# Fitting a nanobody to the helices and loops of a glutaredoxin

A surface that mixes greasy and charged groups poses a double problem: a binder must shield the first from water without leaving the second short of partners. The site on this glutaredoxin family protein from Gammaproteobacteria is such a surface, with leucines and a proline set among acids, histidines and lysines.

Target sequence: MKALQLMVREGCHLCDEFEDLLEHHPLGSQFELERVVINNRADLEALYGTKVPVLLGESSEICHYFIDQKALKEYLLSA

Starting nanobody sequence: EVQLVESGGGLVQAGGSLRLSCVASGITIGDHLLAWYRQPPGNERDWVATIWEEDANYADSVKGRFTVSRDNAKNTLYLQMNSLEPEDTATYYCWDTNFAIWGQGTLVTVSS

Predicted complex (target, then binder):
């Protein structure tokens, strides 16, 4: 089971759509998703504020703005 | 011009089956994340199924009865609906997440 974090901002339509896709994702049984709201978190705003939604793996960014199915699958299959 | 066109809806008796089609034009859907949604009369649009490559996920209410599939040679997404119930009555839409577009919908009515 791989860990994923999705960096989001409240009121972000693109973030809501991205989260929905992950919730309903065909590979959803292979990952655990943590939703991380960056609003009022100065450290997270500095890192991700212009890039949300950002999908992070354990060690690096997988993709941002729109889901990248191949990048996600590669992360899930990695050792 | 990218378009999705659903078809195959109609009137069917409870316990019956229908196969819906969603034909894409202007794009090749082969590696896209595709979904079916439905909107019951007077209600919000609900998720039904999502497919990417050979993997699929289904709403609990349709698991075991509905199967999503696609035929890349025909650029078409399918939804096989078996053991239909009156609660399945809705307009069914296909969705291509890579282009963020909807089809126009096809109506399915399941009579008791």
């Amino acid at each position: 089971m791989k860990a994923l974090q999705l960096m989001v901002r409240e009121g972000c339509h693109l973030c809501d759509e991205f989260e929905d896709l992950l919730e309903h994702h065909p590979l959803g049984s292979q990952f655990e998703l943590e939703r991380v709201v960056i609003n009022n978190r100065a450290d997270l705003e500095a890192l991700y504020g212009t890039k949300v939604p950002v999908l992070l793996g354990e060690s690096s960014e997988i993709c941002h703005y729109f889901i990248d199915q191949k990048a996600l699958k590669e992360y899930l299959l990695s050792a | 011009e990218v378009q999705l066109v659903e078809s195959g809806g109609g009137l069917v008796q409870a316990g019956g089956s229908l196969r819906l089609s969603c034909v894409a034009s202007g794009i090749t859907i082969g590696d896209h994340l595709l979904a079916w949604y439905r909107q019951p009369p007077g209600n919000e649009r609900d998720w039904v199924a999502t497919i990417w490559e050979e993997d699929a996920n289904y709403a609990d209410s349709v698991k075991g009865r509905f199967t999503v599939s696609r035929d890349n040679a025909k650029n078409t997404l399918y939804l096989q609906m078996n053991s239909l119930e009156p609660e399945d009555t809705a307009t069914y839409y296909c969705w291509d997440t890579n282009f963020a577009i909807w089809g126009q919908g096809t109506l399915v009515t399941v009579s008791s």

All structures and binding outcomes here are computed, not measured. Numbering runs sequentially along each chain, without an antibody numbering scheme.

At the outset, the nanobody's CDR2 loop lies along the target's His24 to Leu27 stretch and reaches target Gln69 and Lys73. Binder Leu33 in CDR1, Trp47 in the framework and Thr97 in CDR3 add further contact. Each mutant is made from, and compared with, the current lead, initially this starting design.

## 1. Leu33Ala and Asp55Glu

This mutant scores below the starting design. Leu33 rests against target Pro26 and Gln69, and Asp55 against target Pro26 and Leu27. Shortening one and lengthening the other may spoil the fit around the proline, but the mutant cannot be placed reliably.

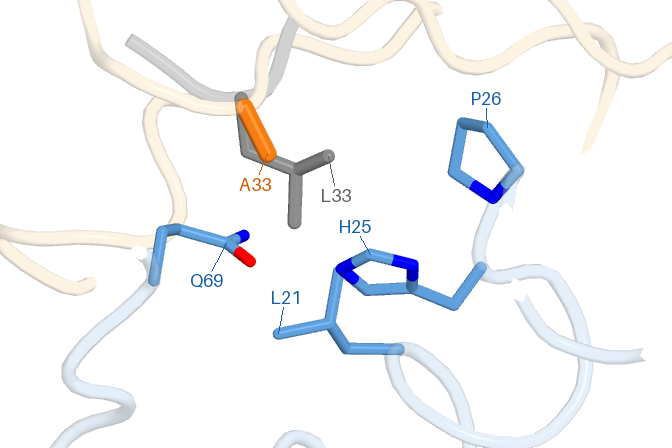
Leu33Ala near target Leu21, Pro26 and Gln69, with the old side chain gray, the new one orange and target residues blue. Throughout, dashed lines are the polar contacts of just the one model drawn; the text counts only contacts that most of the models share.

## 2. Leu33Pro and Asn57Tyr

Predicted affinity falls sharply. Asn57, in CDR2, hydrogen-bonds to the backbone of target His24 and His25, a role tyrosine may be too bulky to copy. Proline could also distort CDR1. The model finds no convincing arrangement.

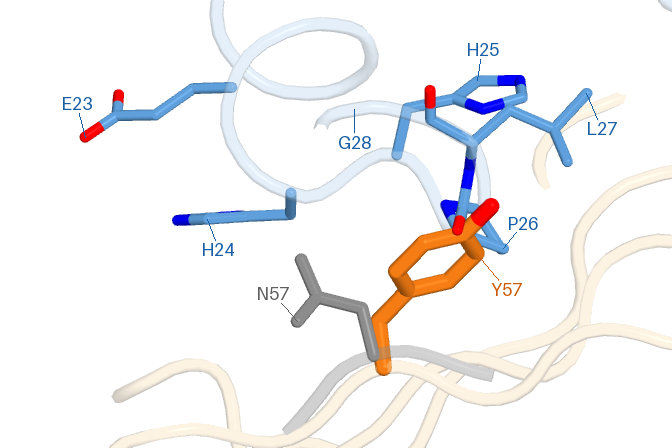
Asn57Tyr, laid onto the earlier design's pose, beside target Glu23 to Gly28.

## 3. Asn57Asp

The mutant is a far poorer predicted binder, with no dependable pose. Aspartate keeps asparagine's shape but cannot donate a side-chain hydrogen bond. Its charge is probably unwelcome near the target's backbone carbonyls and Glu23.

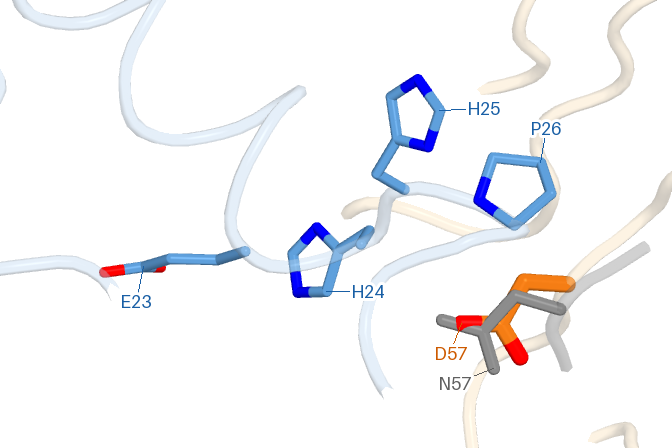
Asn57Asp beside target Glu23, His24, His25 and Pro26.

## 4. Ile51Leu, Ala56Pro and Asn57Phe

These CDR2 mutations together score below the lead. Ile51 and Ala56 only graze target Pro26, so losing Asn57's polar group is a natural suspect. Proline may also reshape the loop, and the uncertain pose settles neither idea.

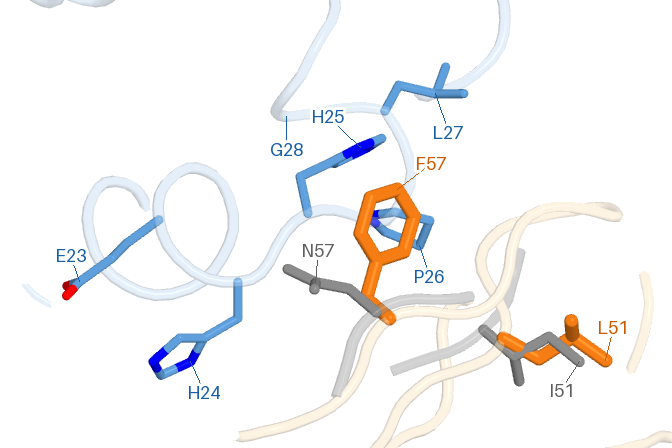
Asn57Phe and Ile51Leu, laid onto the earlier design's pose, near target Glu23 to Gly28.

## 5. Asp31Ser, Asp55Leu and Asn57Ala

Predicted affinity drops. Asp31, in CDR1, has no steady partner. Leucine at 55 might suit target Pro26 and Leu27, but alanine at 57 has no side-chain group to bond with the target backbone. The new contacts remain unresolved.

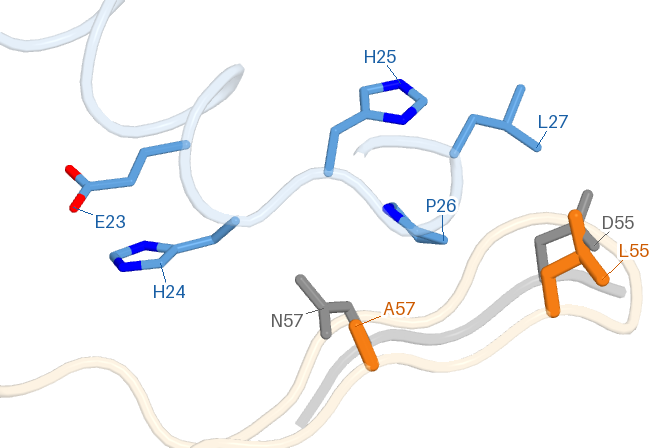
Asn57Ala and Asp55Leu along target Glu23 to Leu27.

## 6. Trp52Gln and Asp55Ser

This pair scores far below the lead. Trp52 lays its ring against target Gln69 and Lys73, while Asp55 meets the Pro26 loop. Shrinking both may remove too much CDR2 surface, though no trustworthy structure shows it.

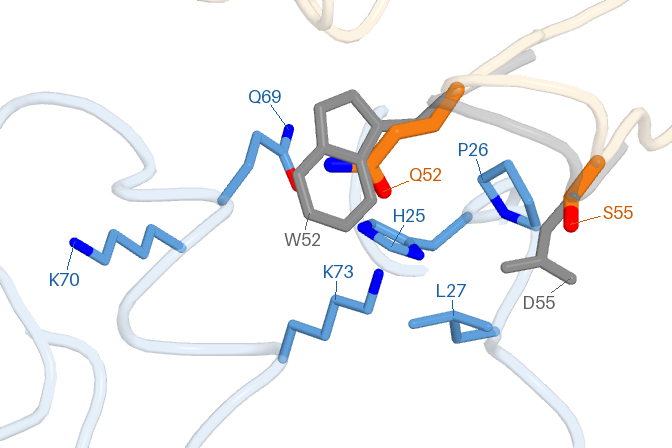
Trp52Gln and Asp55Ser near target Pro26, Leu27, Gln69 and Lys73.

## 7. Glu53Asp, Asp55Asn and Trp95Leu

The result is a poorer predicted binder, whose position on the target is uncertain. Glu53 forms a salt bridge with target Lys73 that a shorter acid might miss. Asp55 also loses its charge, and CDR3 loses Trp95, which has no steady target contact here.

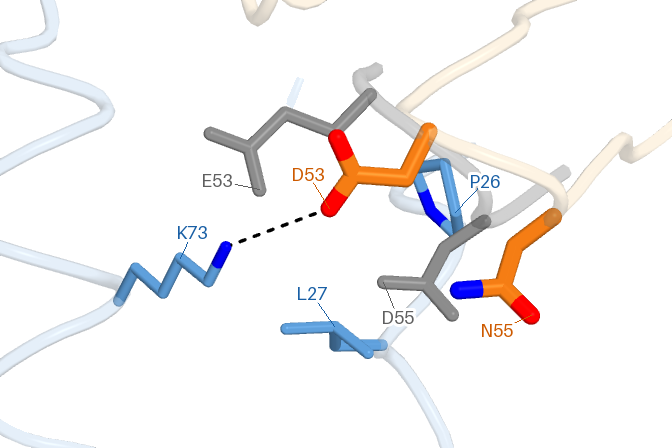
Asp55Asn and Glu53Asp near target Pro26, Leu27 and Lys73.

## 8. Trp52Tyr

Predicted affinity is essentially unchanged. Tyrosine keeps the contacts with target Gln69 and Lys73 and adds a hydrogen bond to the backbone of target Lys70, while binder Asp55 gains a salt bridge to Lys73. These additions may merely offset the smaller ring. The starting design remains the lead.

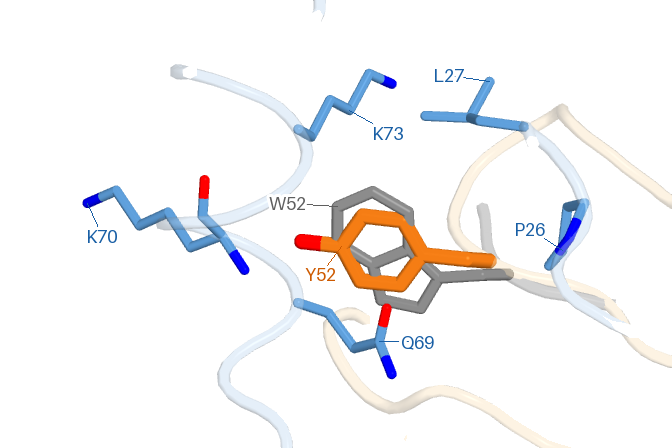
Trp52Tyr beside target Gln69, Lys70 and Lys73.

## 9. Leu33Val, Asn57Lys and Thr97Ala

The mutant scores above the lead and replaces it. Lys57 stays against target His24 but now hydrogen-bonds to the backbone of target Glu23, plausibly suiting a long, positive donor. Val33 trades target Pro26 for Leu21 and keeps Gln69, while Ala97 retains Leu21.

Elsewhere, binder Tyr37 gains a hydrogen bond to target Asp20 and binder Trp95 meets target Glu17. Glu53 loses its salt bridge and Asp55 leaves the Pro26 loop. The interface seems to shift toward the acidic helix, though no single mutation can take the credit.

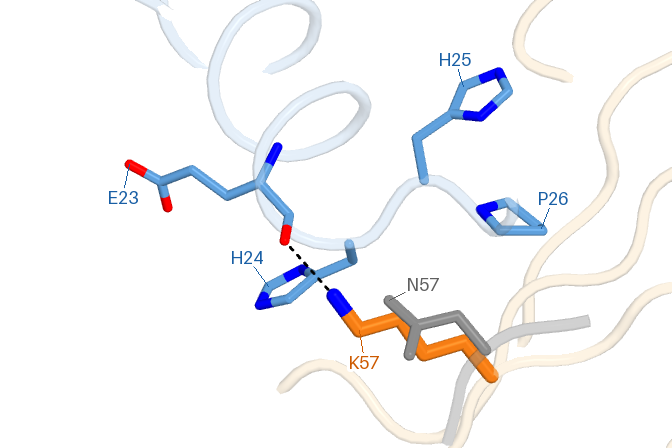
Asn57Lys beside target Glu23, His24, His25 and Pro26.

## 10. Thr50Ser

Removing this CDR2 methyl group lowers predicted affinity. Serine still touches target Pro26 and gains a hydrogen bond to the backbone of target His24, and binder Glu53 recovers its bridge to target Lys73. These gains do not explain the decline; threonine may simply fit the proline more snugly.

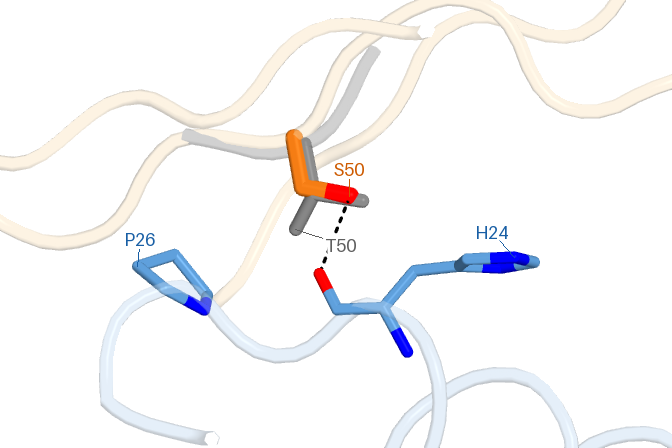
Thr50Ser beside target His24 and Pro26.

## 11. Thr50Asn, Trp52Arg and Lys57Glu

Predicted affinity falls steeply, and no reliable pose emerges. Arginine replaces a ring lying against target Leu27, Gln69 and Lys73, while glutamate replaces the donor to the backbone of target Glu23. Either could meet like-charge repulsion, and the Thr50 contact with target Pro26 is at risk too.

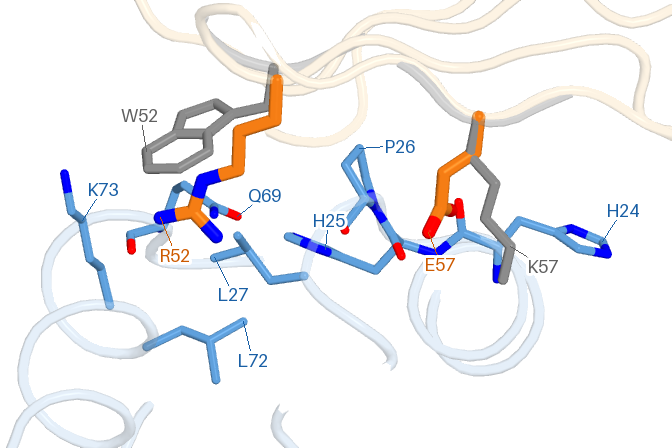
Trp52Arg and Lys57Glu, laid onto the earlier design's pose, near target His24, Pro26, Gln69 and Lys73.

## 12. Trp95Ile

This single mutation gives a much poorer predicted binder. In the current lead, Trp95 spans target Glu17 and Leu21. Isoleucine is also hydrophobic but probably lacks the reach and flat face required; the mutant finds no well-defined placement.

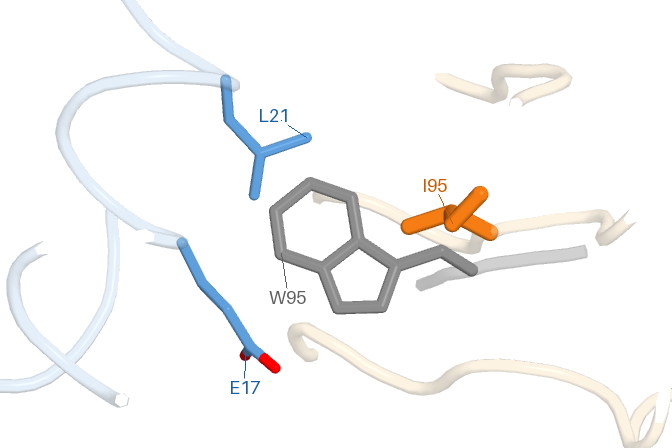
Trp95Ile beside target Glu17 and Leu21.

## 13. Val33His, Trp52Tyr and Ala97Trp

The combination scores well below the lead and cannot be positioned with confidence. Val33 and Ala97 both sit against target Leu21, where larger rings would probably be crowded. Trp52Tyr was neutral earlier, though in a different background.

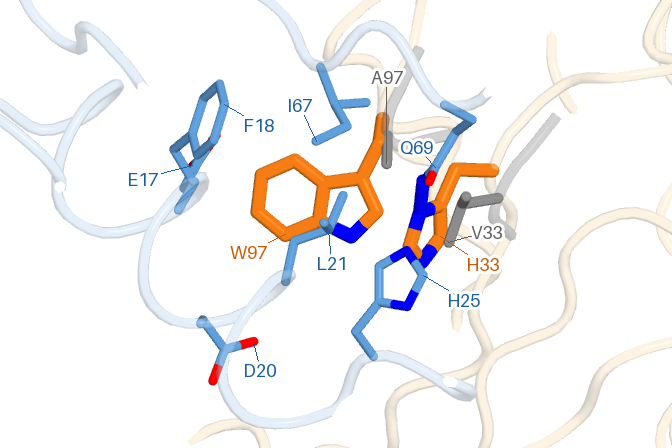
Val33His and Ala97Trp around target Leu21, Ile67 and Gln69.

## 14. Ile51Arg and Ala100Gly

Predicted affinity rises, and this mutant becomes the lead. Ile51 only brushed target Pro26, and arginine makes no steady contact. In CDR3, glycine loosens alanine's contact with target Phe66.

The effect therefore looks indirect. Binder Trp52 gains target Leu21, His25 and Pro26, while binder Val33, Tyr37 and Thr50 lose close contact with Leu21, Asp20 and Pro26, respectively. Either mutation could drive this resettling.

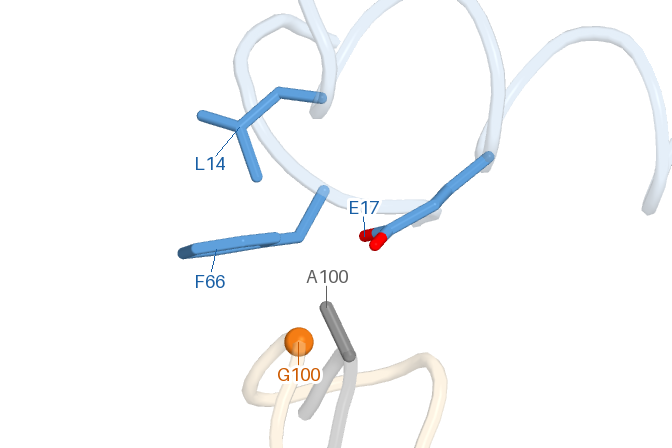
Ala100Gly near target Leu14, Glu17 and Phe66.

## 15. Asn98Asp, Phe99Thr and Gly100Asn

The mutant scores far below the lead, with its pose left in doubt. All three original residues skim target Phe66, and Asn98 also skims target Ile67. Such light contacts hardly explain the loss, which may reflect an altered CDR3 shape or added polarity beside a hydrophobic patch.

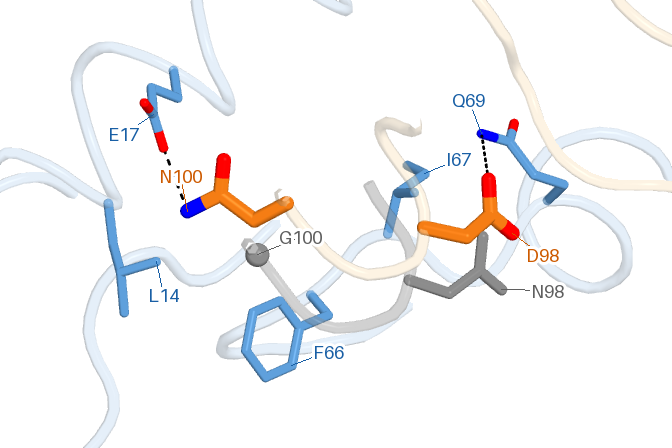
Asn98Asp and Gly100Asn near target Glu17, Phe66 and Ile67.

## 16. Trp52Asp

This mutant is a better predicted binder and takes over as lead. Tryptophan had touched target Leu21, His25, Pro26, Ile67 and Gln69. Aspartate keeps Pro26 and hydrogen-bonds to Gln69.

Binder Val33 returns to Leu21, and binder Thr50 regains Pro26 and bonds to the backbone of target His24, although binder Lys57 slips off Pro26. In this background, the large ring may have kept its neighbors from seating well.

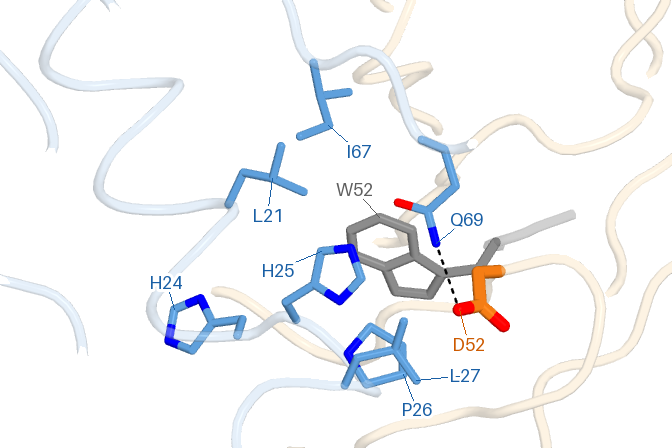
Trp52Asp among target Leu21, His25, Pro26, Ile67 and Gln69.

## 17. Asn98Ser

Predicted affinity rises, so serine is carried forward. Asn98 had pressed against target Ile67, whereas serine only grazes it and Phe66. Binder Val33 now reaches Ile67, while binder Asp52 leaves target Pro26. The smaller residue may let a hydrophobic partner replace a polar one at the isoleucine.

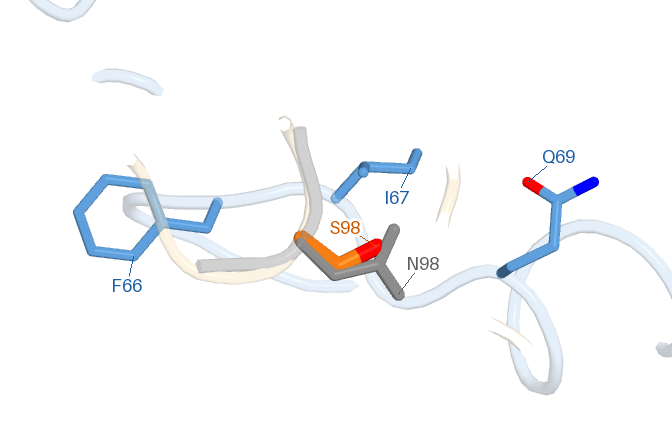
Asn98Ser near target Phe66, Ile67 and Gln69.

## 18. Gly100Gln

This mutation scores far below the lead. Where glycine scarcely met target Phe66, glutamine lies against it and target Leu14, and hydrogen-bonds to the Leu14 backbone. However, binder Val33 loses target Ile67. The longer side chain may prop the interface open, or the loop may need glycine's flexibility.

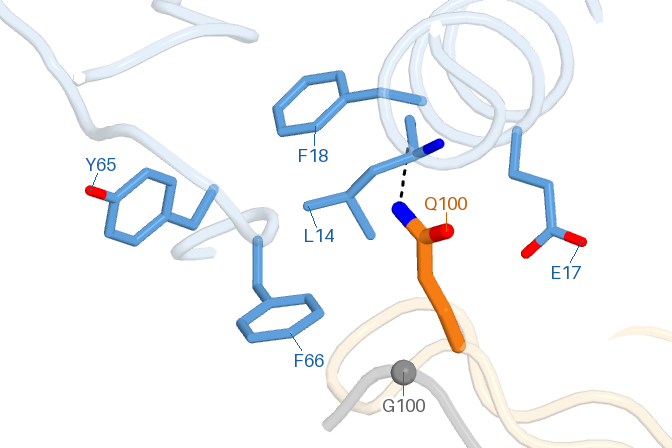
Gly100Gln near target Leu14, Glu17 and Phe66.

## 19. Thr50Phe, Arg51Glu and Asp52Val

Predicted affinity drops heavily, and the model offers no credible pose. The new side chains cannot reproduce the hydrogen bonds from Thr50 to target His24 or from Asp52 to target Gln69. Phenylalanine may also crowd target Pro26, and the charge reversal at 51 cannot be judged separately.

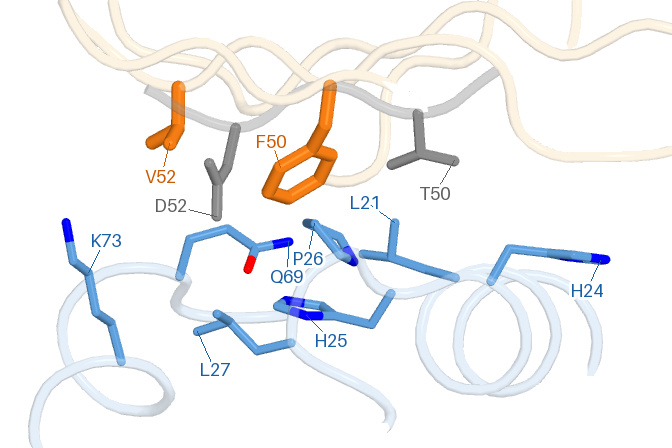
Thr50Phe and Asp52Val near target His24, Pro26 and Gln69.

## What this target wants from a binder

The best design is mutant 17, which scores far above the start and has a confidently predicted interface. It carries Leu33Val, Ile51Arg, Trp52Asp, Asn57Lys, Thr97Ala, Asn98Ser and Ala100Gly.

Final sequence: EVQLVESGGGLVQAGGSLRLSCVASGITIGDHVLAWYRQPPGNERDWVATRDEEDAKYADSVKGRFTVSRDNAKNTLYLQMNSLEPEDTATYYCWDASFGIWGQGTLVTVSS

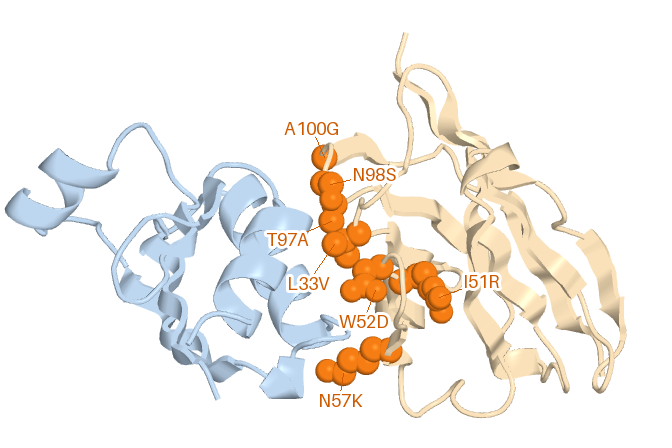
The final complex, with the target pale blue, the binder pale orange and side chains that differ from the start as orange spheres.

The predictions favor a hydrophobic cluster around target Leu21: compact Val33, which also reaches target Ile67 and Gln69, small Ala97, and the broad ring of Trp95, which extends to target Glu17.

Around this cluster they favor well-placed polar groups. Framework Tyr37 and Trp102 hydrogen-bond to target Asp20 and Glu17, respectively, while framework Trp47 rests on target His24; these three were never varied. Lys57 and Thr50 bond to the target backbone at Glu23 and His24, and both touch Pro26. A short acid at 52 pairs with target Gln69. Near target Phe66 and Ile67, small residues at 98 and 100 fare best.

The predictions argue against an acid at 57, trimming Thr50 or Trp95, a long side chain at 100 and, less certainly, bulky rings beside target Leu21. They also discourage adding contacts for their own sake, since a new hydrogen bond or salt bridge can accompany a fall in predicted affinity.